# A nanobody against a bacterial YgiT-type zinc finger protein

The starting design is a nanobody that lays its CDR3 loop across a bacterial YgiT-type zinc finger domain-containing protein, with CDR1 and CDR2 at the edges. All structures and outcomes here are computational predictions, and nothing has been measured in an assay.

Target: MKCLYCDGQMERKLSTYTINRKGFHLYLEEIPAYVCTRCGEKAYDEDEVESIQNMIKKLEEDISKVRATI

Starting nanobody: QVQLVESGGGSVQAGGSLRLSCAASGNISDFKAMGWFRQGPGKEREGVASISTRSGRTYYTDSVKGRFTISQDNAKNTIYLQMNSLKPEDTAMYFCAGSDILPVSPLSSRGYGYWGRGTQVTVSS

Predicted structure:
């Protein structure tokens, strides 16, 4: 499979899913990904990570509510 | 908090042009992909164009190739959609979307977790 960034080869492997925002950082280990062997860019199958994306969106909403109390 | 705000919609006659803008508030360095989607009357939302923010690689649905151009200005946290040679079939609500990941299907709405409220584009014949 070609890299979506640099036309290198993508390798199917478990990788760390990383999200950095103001106020929180999320690191999820062993998440299935496609990782470019040439440039290191990661791509994800939407179906495989859908629950994670929903959890992150919910987390952001909840953090905003907590912050708004002051 | 990341917010996406679209602008530039309106009414235009067939053959005309419009330029849509989507400004992302906050630091968007974490978005790996951004794109434009549209939903016409009685239709499902469809991907129109998307861009990989790091590489600048672009993707288009077939019906807009050669007529629409997506671009980005990372210094302003903004993406654009230049729409030329507009047709009545392009009439739709246009949405800006962002993703924390680079999805393997860059025009699938399922790959995008952050959405604007939309801007209406109407093309009359």
């Amino acid at each position: 499979m070609k890299c979506l960034y640099c036309d290198g080869q993508m390798e199917r492997k478990l990788s760390t899913y990383t999200i950095n925002r103001k106020g929180f950082h999320l690191y999820l280990e062993e998440i299935p990904a496609y990782v470019c062997t040439r440039c290191g860019e990661k791509a994800y199958d939407e179906d495989e990570v859908e629950s994670i994306q929903n959890m992150i969106k919910k987390l952001e909403e909840d953090i905003s509510k907590v912050r708004a109390t002051i | 908090q990341v917010q996406l705000v679209e602008s530039g919609g309106g009414s235009v006659q067939a053959g005309g042009s419009l330029r849509l803008s989507c400004a992302a508030s906050g630091n968007i360095s974490d978005f790996k992909a951004m794109g434009w989607f549209r939903q016409g009357p009685g239709k499902e939302r469809e991907g129109v164009a998307s861009i990989s923010t790091r590489s600048g690689r672009t993707y288009y649905t077939d019906s807009v190739k050669g007529r629409f151009t997506i671009s980005q200005d990372n210094a302003k946290n903004t993406i654009y959609l230049q729409m030329n040679s507009l047709k009545p079939e392009d009439t739709a609500m246009y949405f800006c979307a962002g993703s924390d990941i680079l999805p393997v299907s860059p025009l699938s709405s399922r790959g995008y977790g952050y959405w604007g409220r939309g801007t209406q584009v109407t093309v009359s014949s």

Numbering is sequential along each chain, and replacements are always in the nanobody. Its L102 and V104 form backbone hydrogen bonds with the target's Y44, while its R110 pairs with the target's acidic D47 and E50.

## CDR3 and the neighborhood of the target's R21

What happens in the first round, with L102->M and G111->I? L102 rests against the target's E41, and G111 grazes its E46. The design ranks about level with the start, which remains the running best. M102 keeps the backbone bond and meets the target's L4 and Y5, and I111 reaches its E46 and V49, without net benefit.

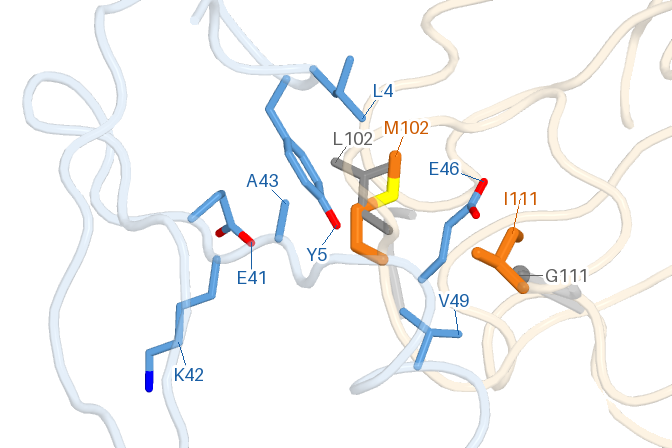
L102->M and G111->I near the target's L4, Y5, E46 and V49, with old side chains gray, new ones orange and target residues blue. In every panel, a dashed line is a polar contact in that particular model; a bond that most other predictions lack is treated as absent in the text.

How about D30->N with Y114->F? D30 forms a salt bridge with the target's R21, and Y114 hydrogen-bonds to its R21 and E60. The pair is comparable by the score and is not kept. N30 loses steady contact and F114 simply leans on R21, so those polar bonds seem dispensable.

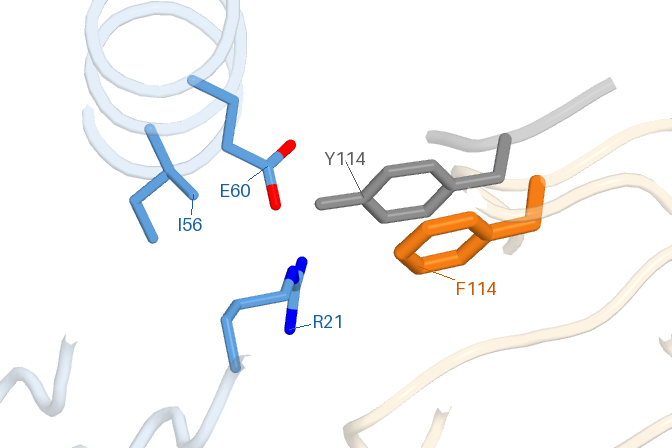
Y114->F beside the target's R21, I56 and E60.

What does D100->V do? D100 lies against the target's I19 and forms a salt bridge with its R21. This design is a far better predicted binder and becomes the running best. V100 nestles against the target's I19 and Q53, and its backbone hydrogen-bonds to Y17 and Q53. A charge is probably costly beside the nonpolar I19, where valine can let the loop settle.

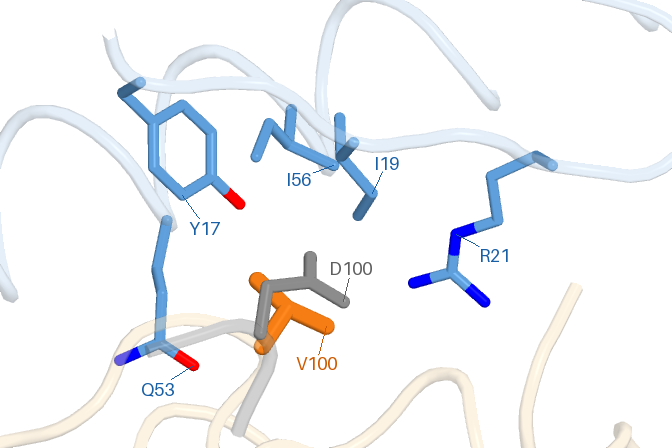
D100->V among the target's Y17, I19, R21 and Q53.

How do D30->W and G111->Q fare? D30 now only brushes the target's N20, and G111 its V49 and Q53. The pair underperforms in silico and is dropped. W30 meets the target's R21 and E60, while Q111 contacts its E46 and V49 and hydrogen-bonds to Y44 and Q53. These added contacts do not explain the decline.

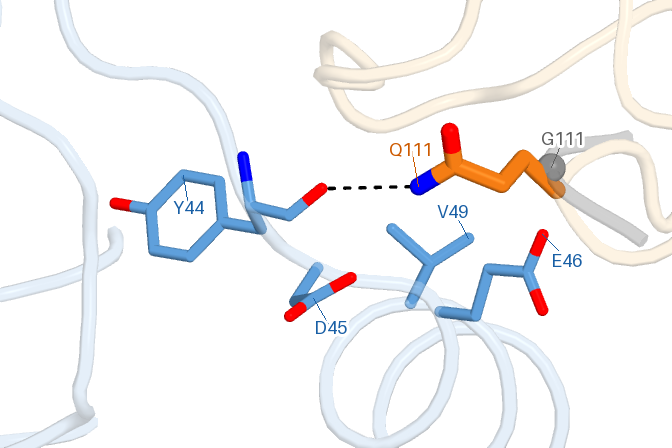
G111->Q near the target's Y44, E46 and V49.

What about V100->M with L102->W? V100 sits against the target's I19 and Q53, and L102 against its L4, E41 and A43. The design ranks worse. M100 extends to the target's R21 and I56, and W102 loses E41. Either side chain may be too large.

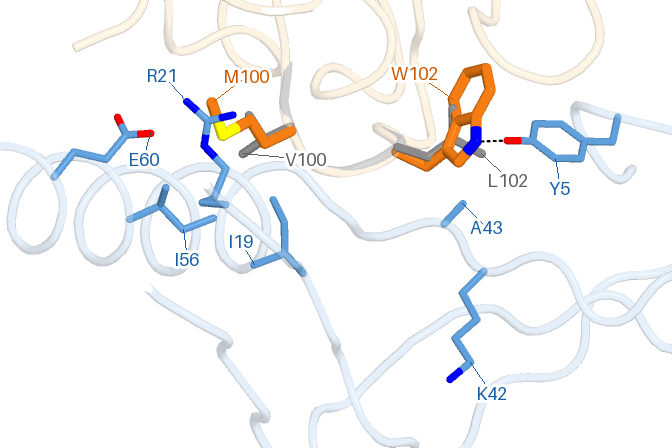
V100->M and L102->W with the target's I19, R21, A43 and I56.

## CDR2 and the target's N-terminal loop

What follows from Y59->N? Y59 touches the target's L4 and hydrogen-bonds to its backbone. The variant ranks about the same, leaving the running best in place. N59 has no lasting contact, which suggests the tyrosine contributes little.

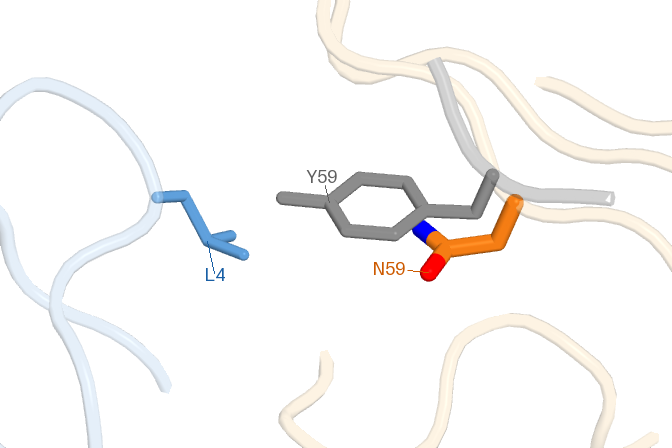
Y59->N beside the target's L4.

And R54->Y with Y114->W? R54 lies on the target's Y5 and pairs with its E41, while Y114 bonds to its R21 and touches K57. In silico they roughly match the running best and are not adopted. Y54 gives up the salt bridge, and W114 spreads over the target's Q53, I56 and K57. The effects may cancel, or both may be small.

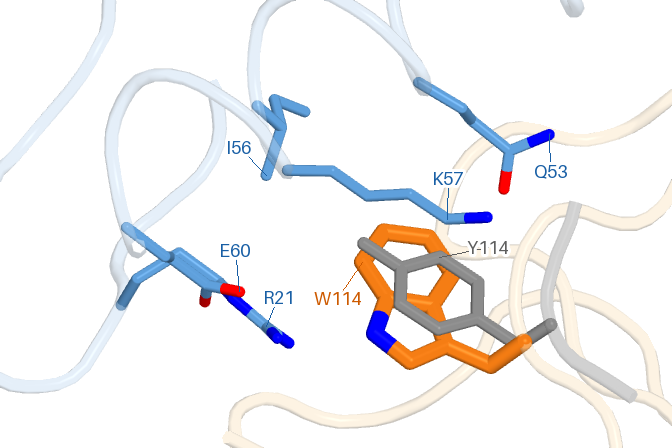
Y114->W near the target's Q53, I56 and K57.

Where do R54->L and P103->L lead? R54 has the same partners, and P103 skims the target's L4, A43, Y44 and V49. The result is inferior by the score. L54 keeps Y5 without the salt bridge, and L103 presses on V49. Since the previous round tolerates losing that bridge, the proline is the likelier loss.

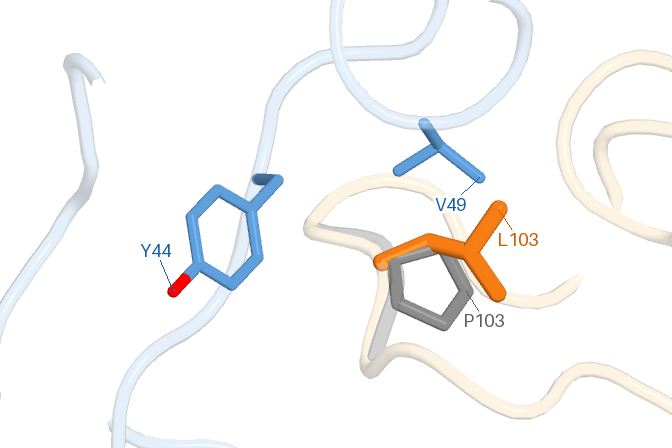
P103->L beside the target's Y44 and V49.

What of S55->T, where the serine touches the target's Y5? The ranking hardly moves, and the serine stays. T55 eases away from Y5 as the nanobody's S52 and R57 move onto it, apparently an even trade.

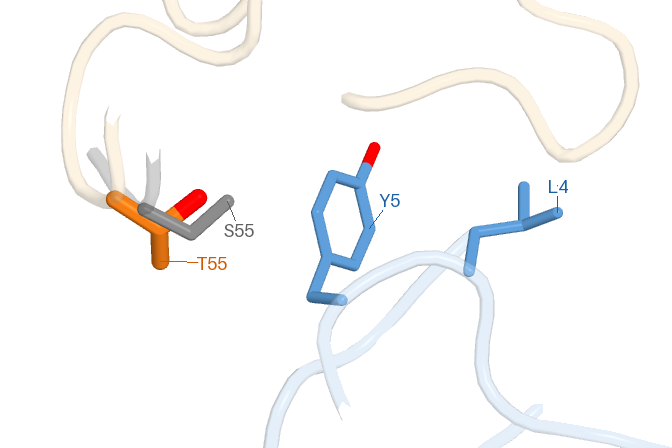
S55->T next to the target's L4 and Y5.

## CDR3 along the target's helix and strands

How does V100->W combine with S108->E? V100 adjoins the target's I19 and Q53, and S108 hydrogen-bonds to its E46. The design is a poorer predicted binder. W100 reaches the target's R21 and I56 but loses the backbone bond to Y17, and E108 puts a negative charge beside E46. Crowding and repulsion are both plausible causes.

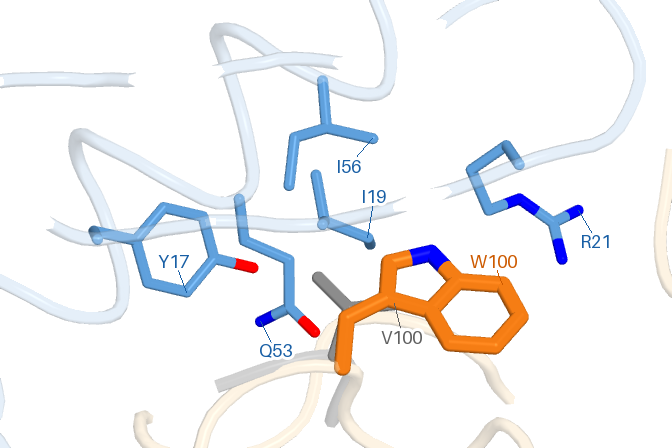
V100->W among the target's Y17, I19, R21 and I56.

What about V100->I with R110->S? V100 sits as before, and R110 forms salt bridges with the target's E46, D47 and E50. This pair ranks worse. I100 adds contact with the target's I56 but loses the Y17 bond, while S110 merely touches E46. Either loss could be responsible.

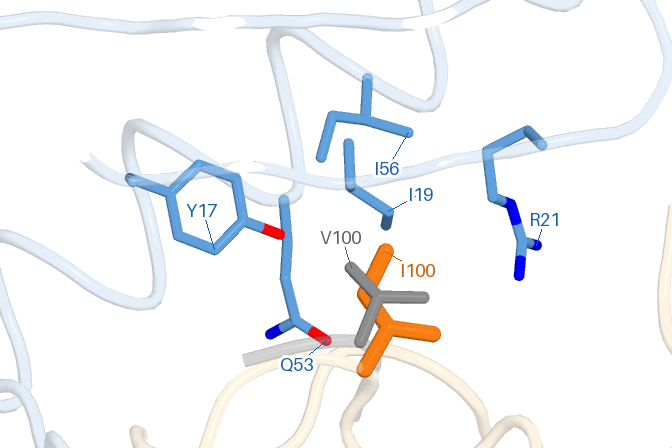
V100->I among the target's Y17, I19, Q53 and I56.

What happens with R110->T and G111->A? R110 faces those same acids, and G111 lightly touches the target's V49 and Q53. The design is on a par by the score and is not retained. T110 hydrogen-bonds to E46, and the A111 backbone to Q53. The salt bridges thus seem replaceable, which casts some suspicion on I100 in the previous round.

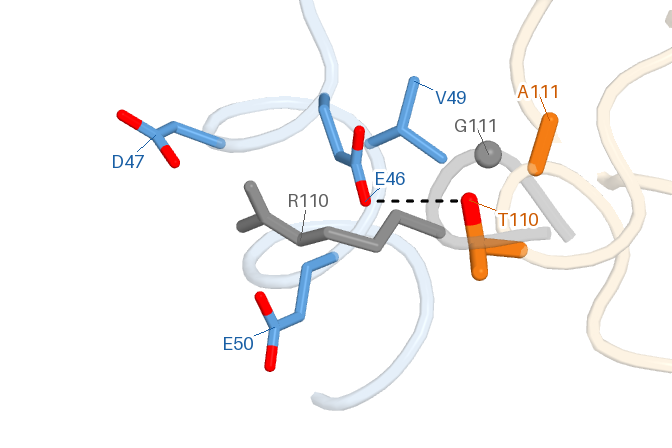
R110->T and G111->A by the target's E46, D47, V49 and E50.

How do I101->V and G113->V perform? I101 sits among the target's Y17, Y44, V49, I52 and Q53, and the G113 backbone bonds to its Q53 and K57. They underperform in silico. V101 no longer reaches I52, and V113 trades the Q53 bond for simple contact. An underfilled pocket or the loss of glycine's flexibility could explain it.

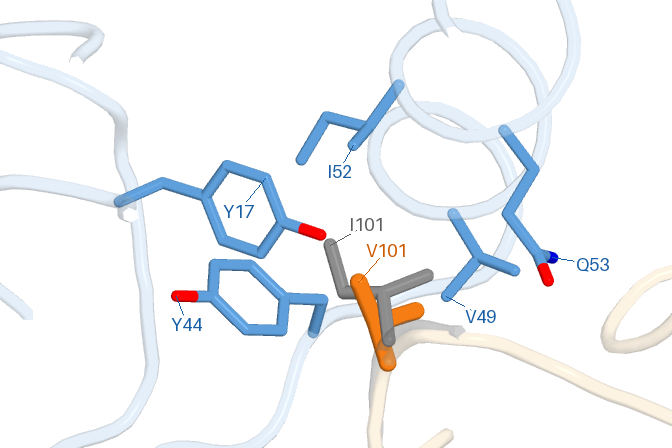
I101->V among the target's Y17, Y44, V49 and I52.

And L102->T with Y114->R? L102 covers the target's L4, E41 and A43, while Y114 meets its R21 and K57. The combination is inferior by the score. Of those partners, T102 touches only A43, and R114 pairs with the target's E60 but approaches the positive K57. Lost packing and repulsion may both contribute.

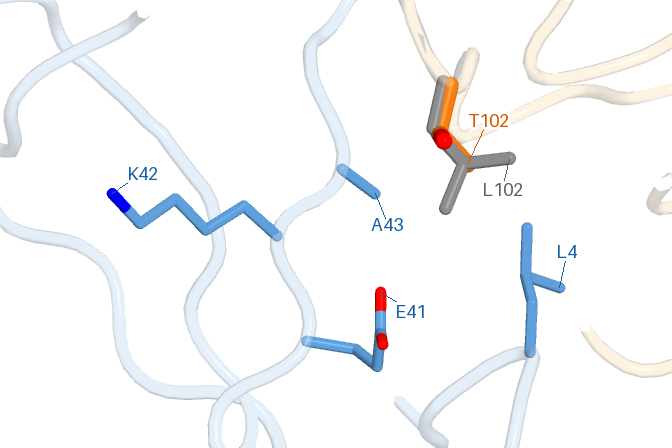
L102->T near the target's L4, E41 and A43.

What does S108->H do to a site that hydrogen-bonds to the target's E46? It ranks much the same and is set aside. H108 keeps the bond and adds packing against E46, seemingly to little effect.

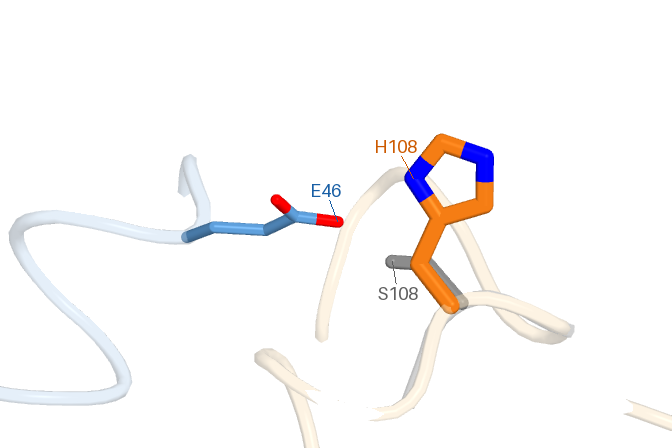
S108->H beside the target's E46.

What comes of I101->L with G111->V? I101 occupies the pocket around the target's Y17, Y44 and I52, and G111 grazes its V49 and Q53. The pair outperforms the running best in silico and takes its place. L101 keeps the same neighbors, while V111 lies against the target's E46 and V49 and bonds to Q53 through its backbone. Closer packing may help, but I111 made similar contacts without a gain, so neither replacement can claim the credit.

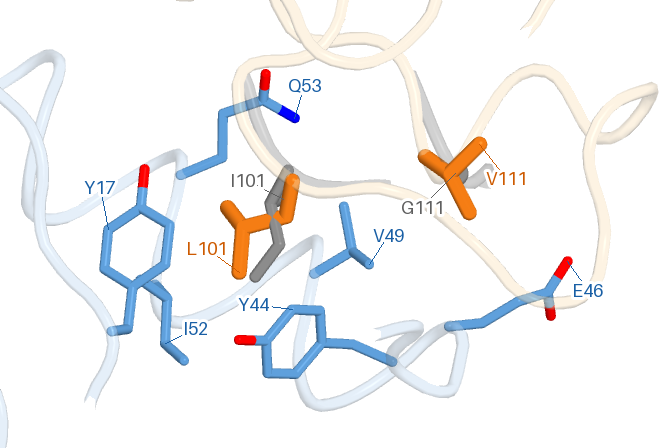
I101->L and G111->V with the target's Y17, Y44, E46, V49 and I52.

## The bends and base of CDR3

What about P103->G with Y114->K? P103 brushes the target's Y44 and V49, while Y114 now rests on its Q53 and K57 and bonds to E60. The design ranks far worse. G103 makes only faint contact, and K114 none that persists. Glycine may loosen the loop just as its base loses aromatic support.

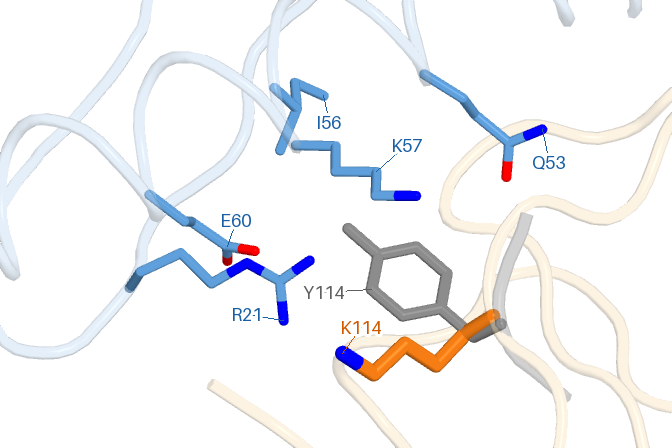
Y114->K near the target's Q53, K57 and E60.

And P103->L alone, given the proline's light touch on the target's Y44 and V49? It is a far poorer predicted binder, even though L103 sits more firmly against V49. Every design lacking this proline has declined, so its ring probably shapes the backbone between the nanobody's L102 and V104, which both bond to Y44.

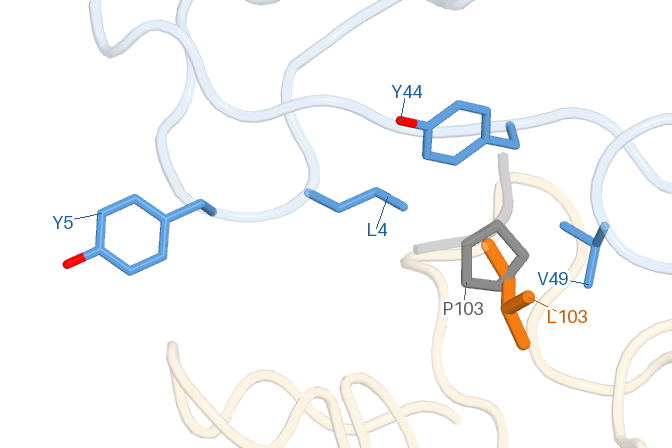
P103->L near the target's L4, Y44 and V49.

What do P106->L and S108->P bring? P106 has no regular partner, and S108 hydrogen-bonds to the target's E46. The design is superior by the score and becomes the running best. L106 grazes the target's L4, P108 rests against E46, and the nanobody's R57 gains a bond to the L4 backbone. These modest contacts explain little, though moving the proline may favor the bound shape.

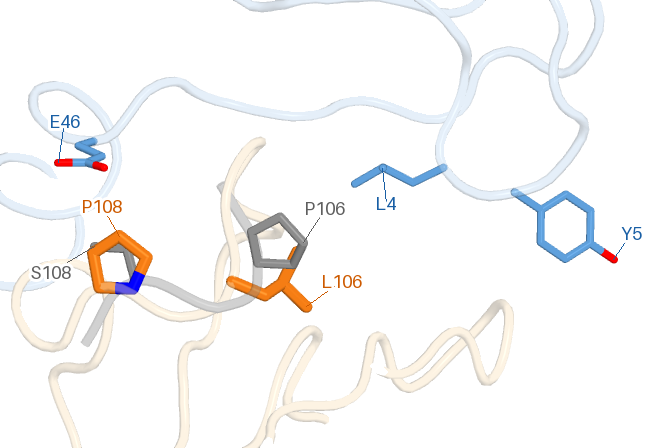
P106->L and S108->P near the target's L4, Y5 and E46.

## What the target asks of a binder

The best design overall carries D100->V, I101->L, P106->L, S108->P and G111->V. It ranks far better than the start, and its interface is predicted with confidence.

Final nanobody: QVQLVESGGGSVQAGGSLRLSCAASGNISDFKAMGWFRQGPGKEREGVASISTRSGRTYYTDSVKGRFTISQDNAKNTIYLQMNSLKPEDTAMYFCAGSVLLPVSLLPSRVYGYWGRGTQVTVSS

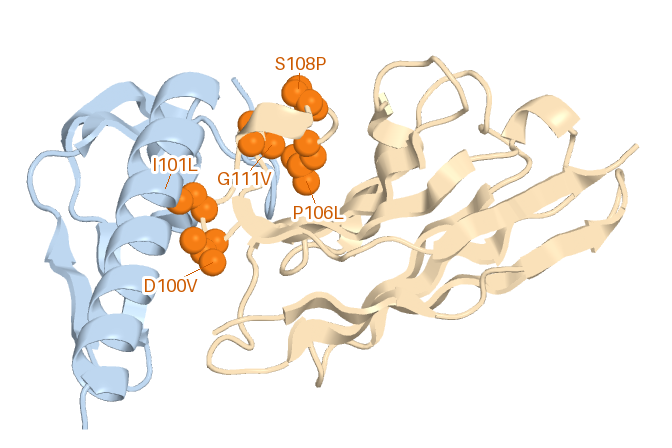
The final complex, with the target pale blue, the nanobody pale orange and side chains that differ from the start as orange spheres.

The predictions favor an interface carried by nanobody positions 100 to 104. The clearest gain is valine at 100, against the target's I19 and Q53. Leucine suits 101, in the pocket of the target's Y17, Y44, V49 and I52. L102 and V104 hold the backbone of the target's Y44, with proline between them. Valine at 111 and the L106 and P108 pair are favored in the combinations tried, and 114 accommodates aromatic rings. The salt bridges from nanobody positions 30, 54 and 110 appear less important.

Above all, the predictions argue against aspartate at 100 and against replacing P103. More tentatively, since these come from paired replacements, they disfavor larger side chains at 100, valine at 101 or 113, threonine or tryptophan at 102, and like charges facing the target's E46 or K57.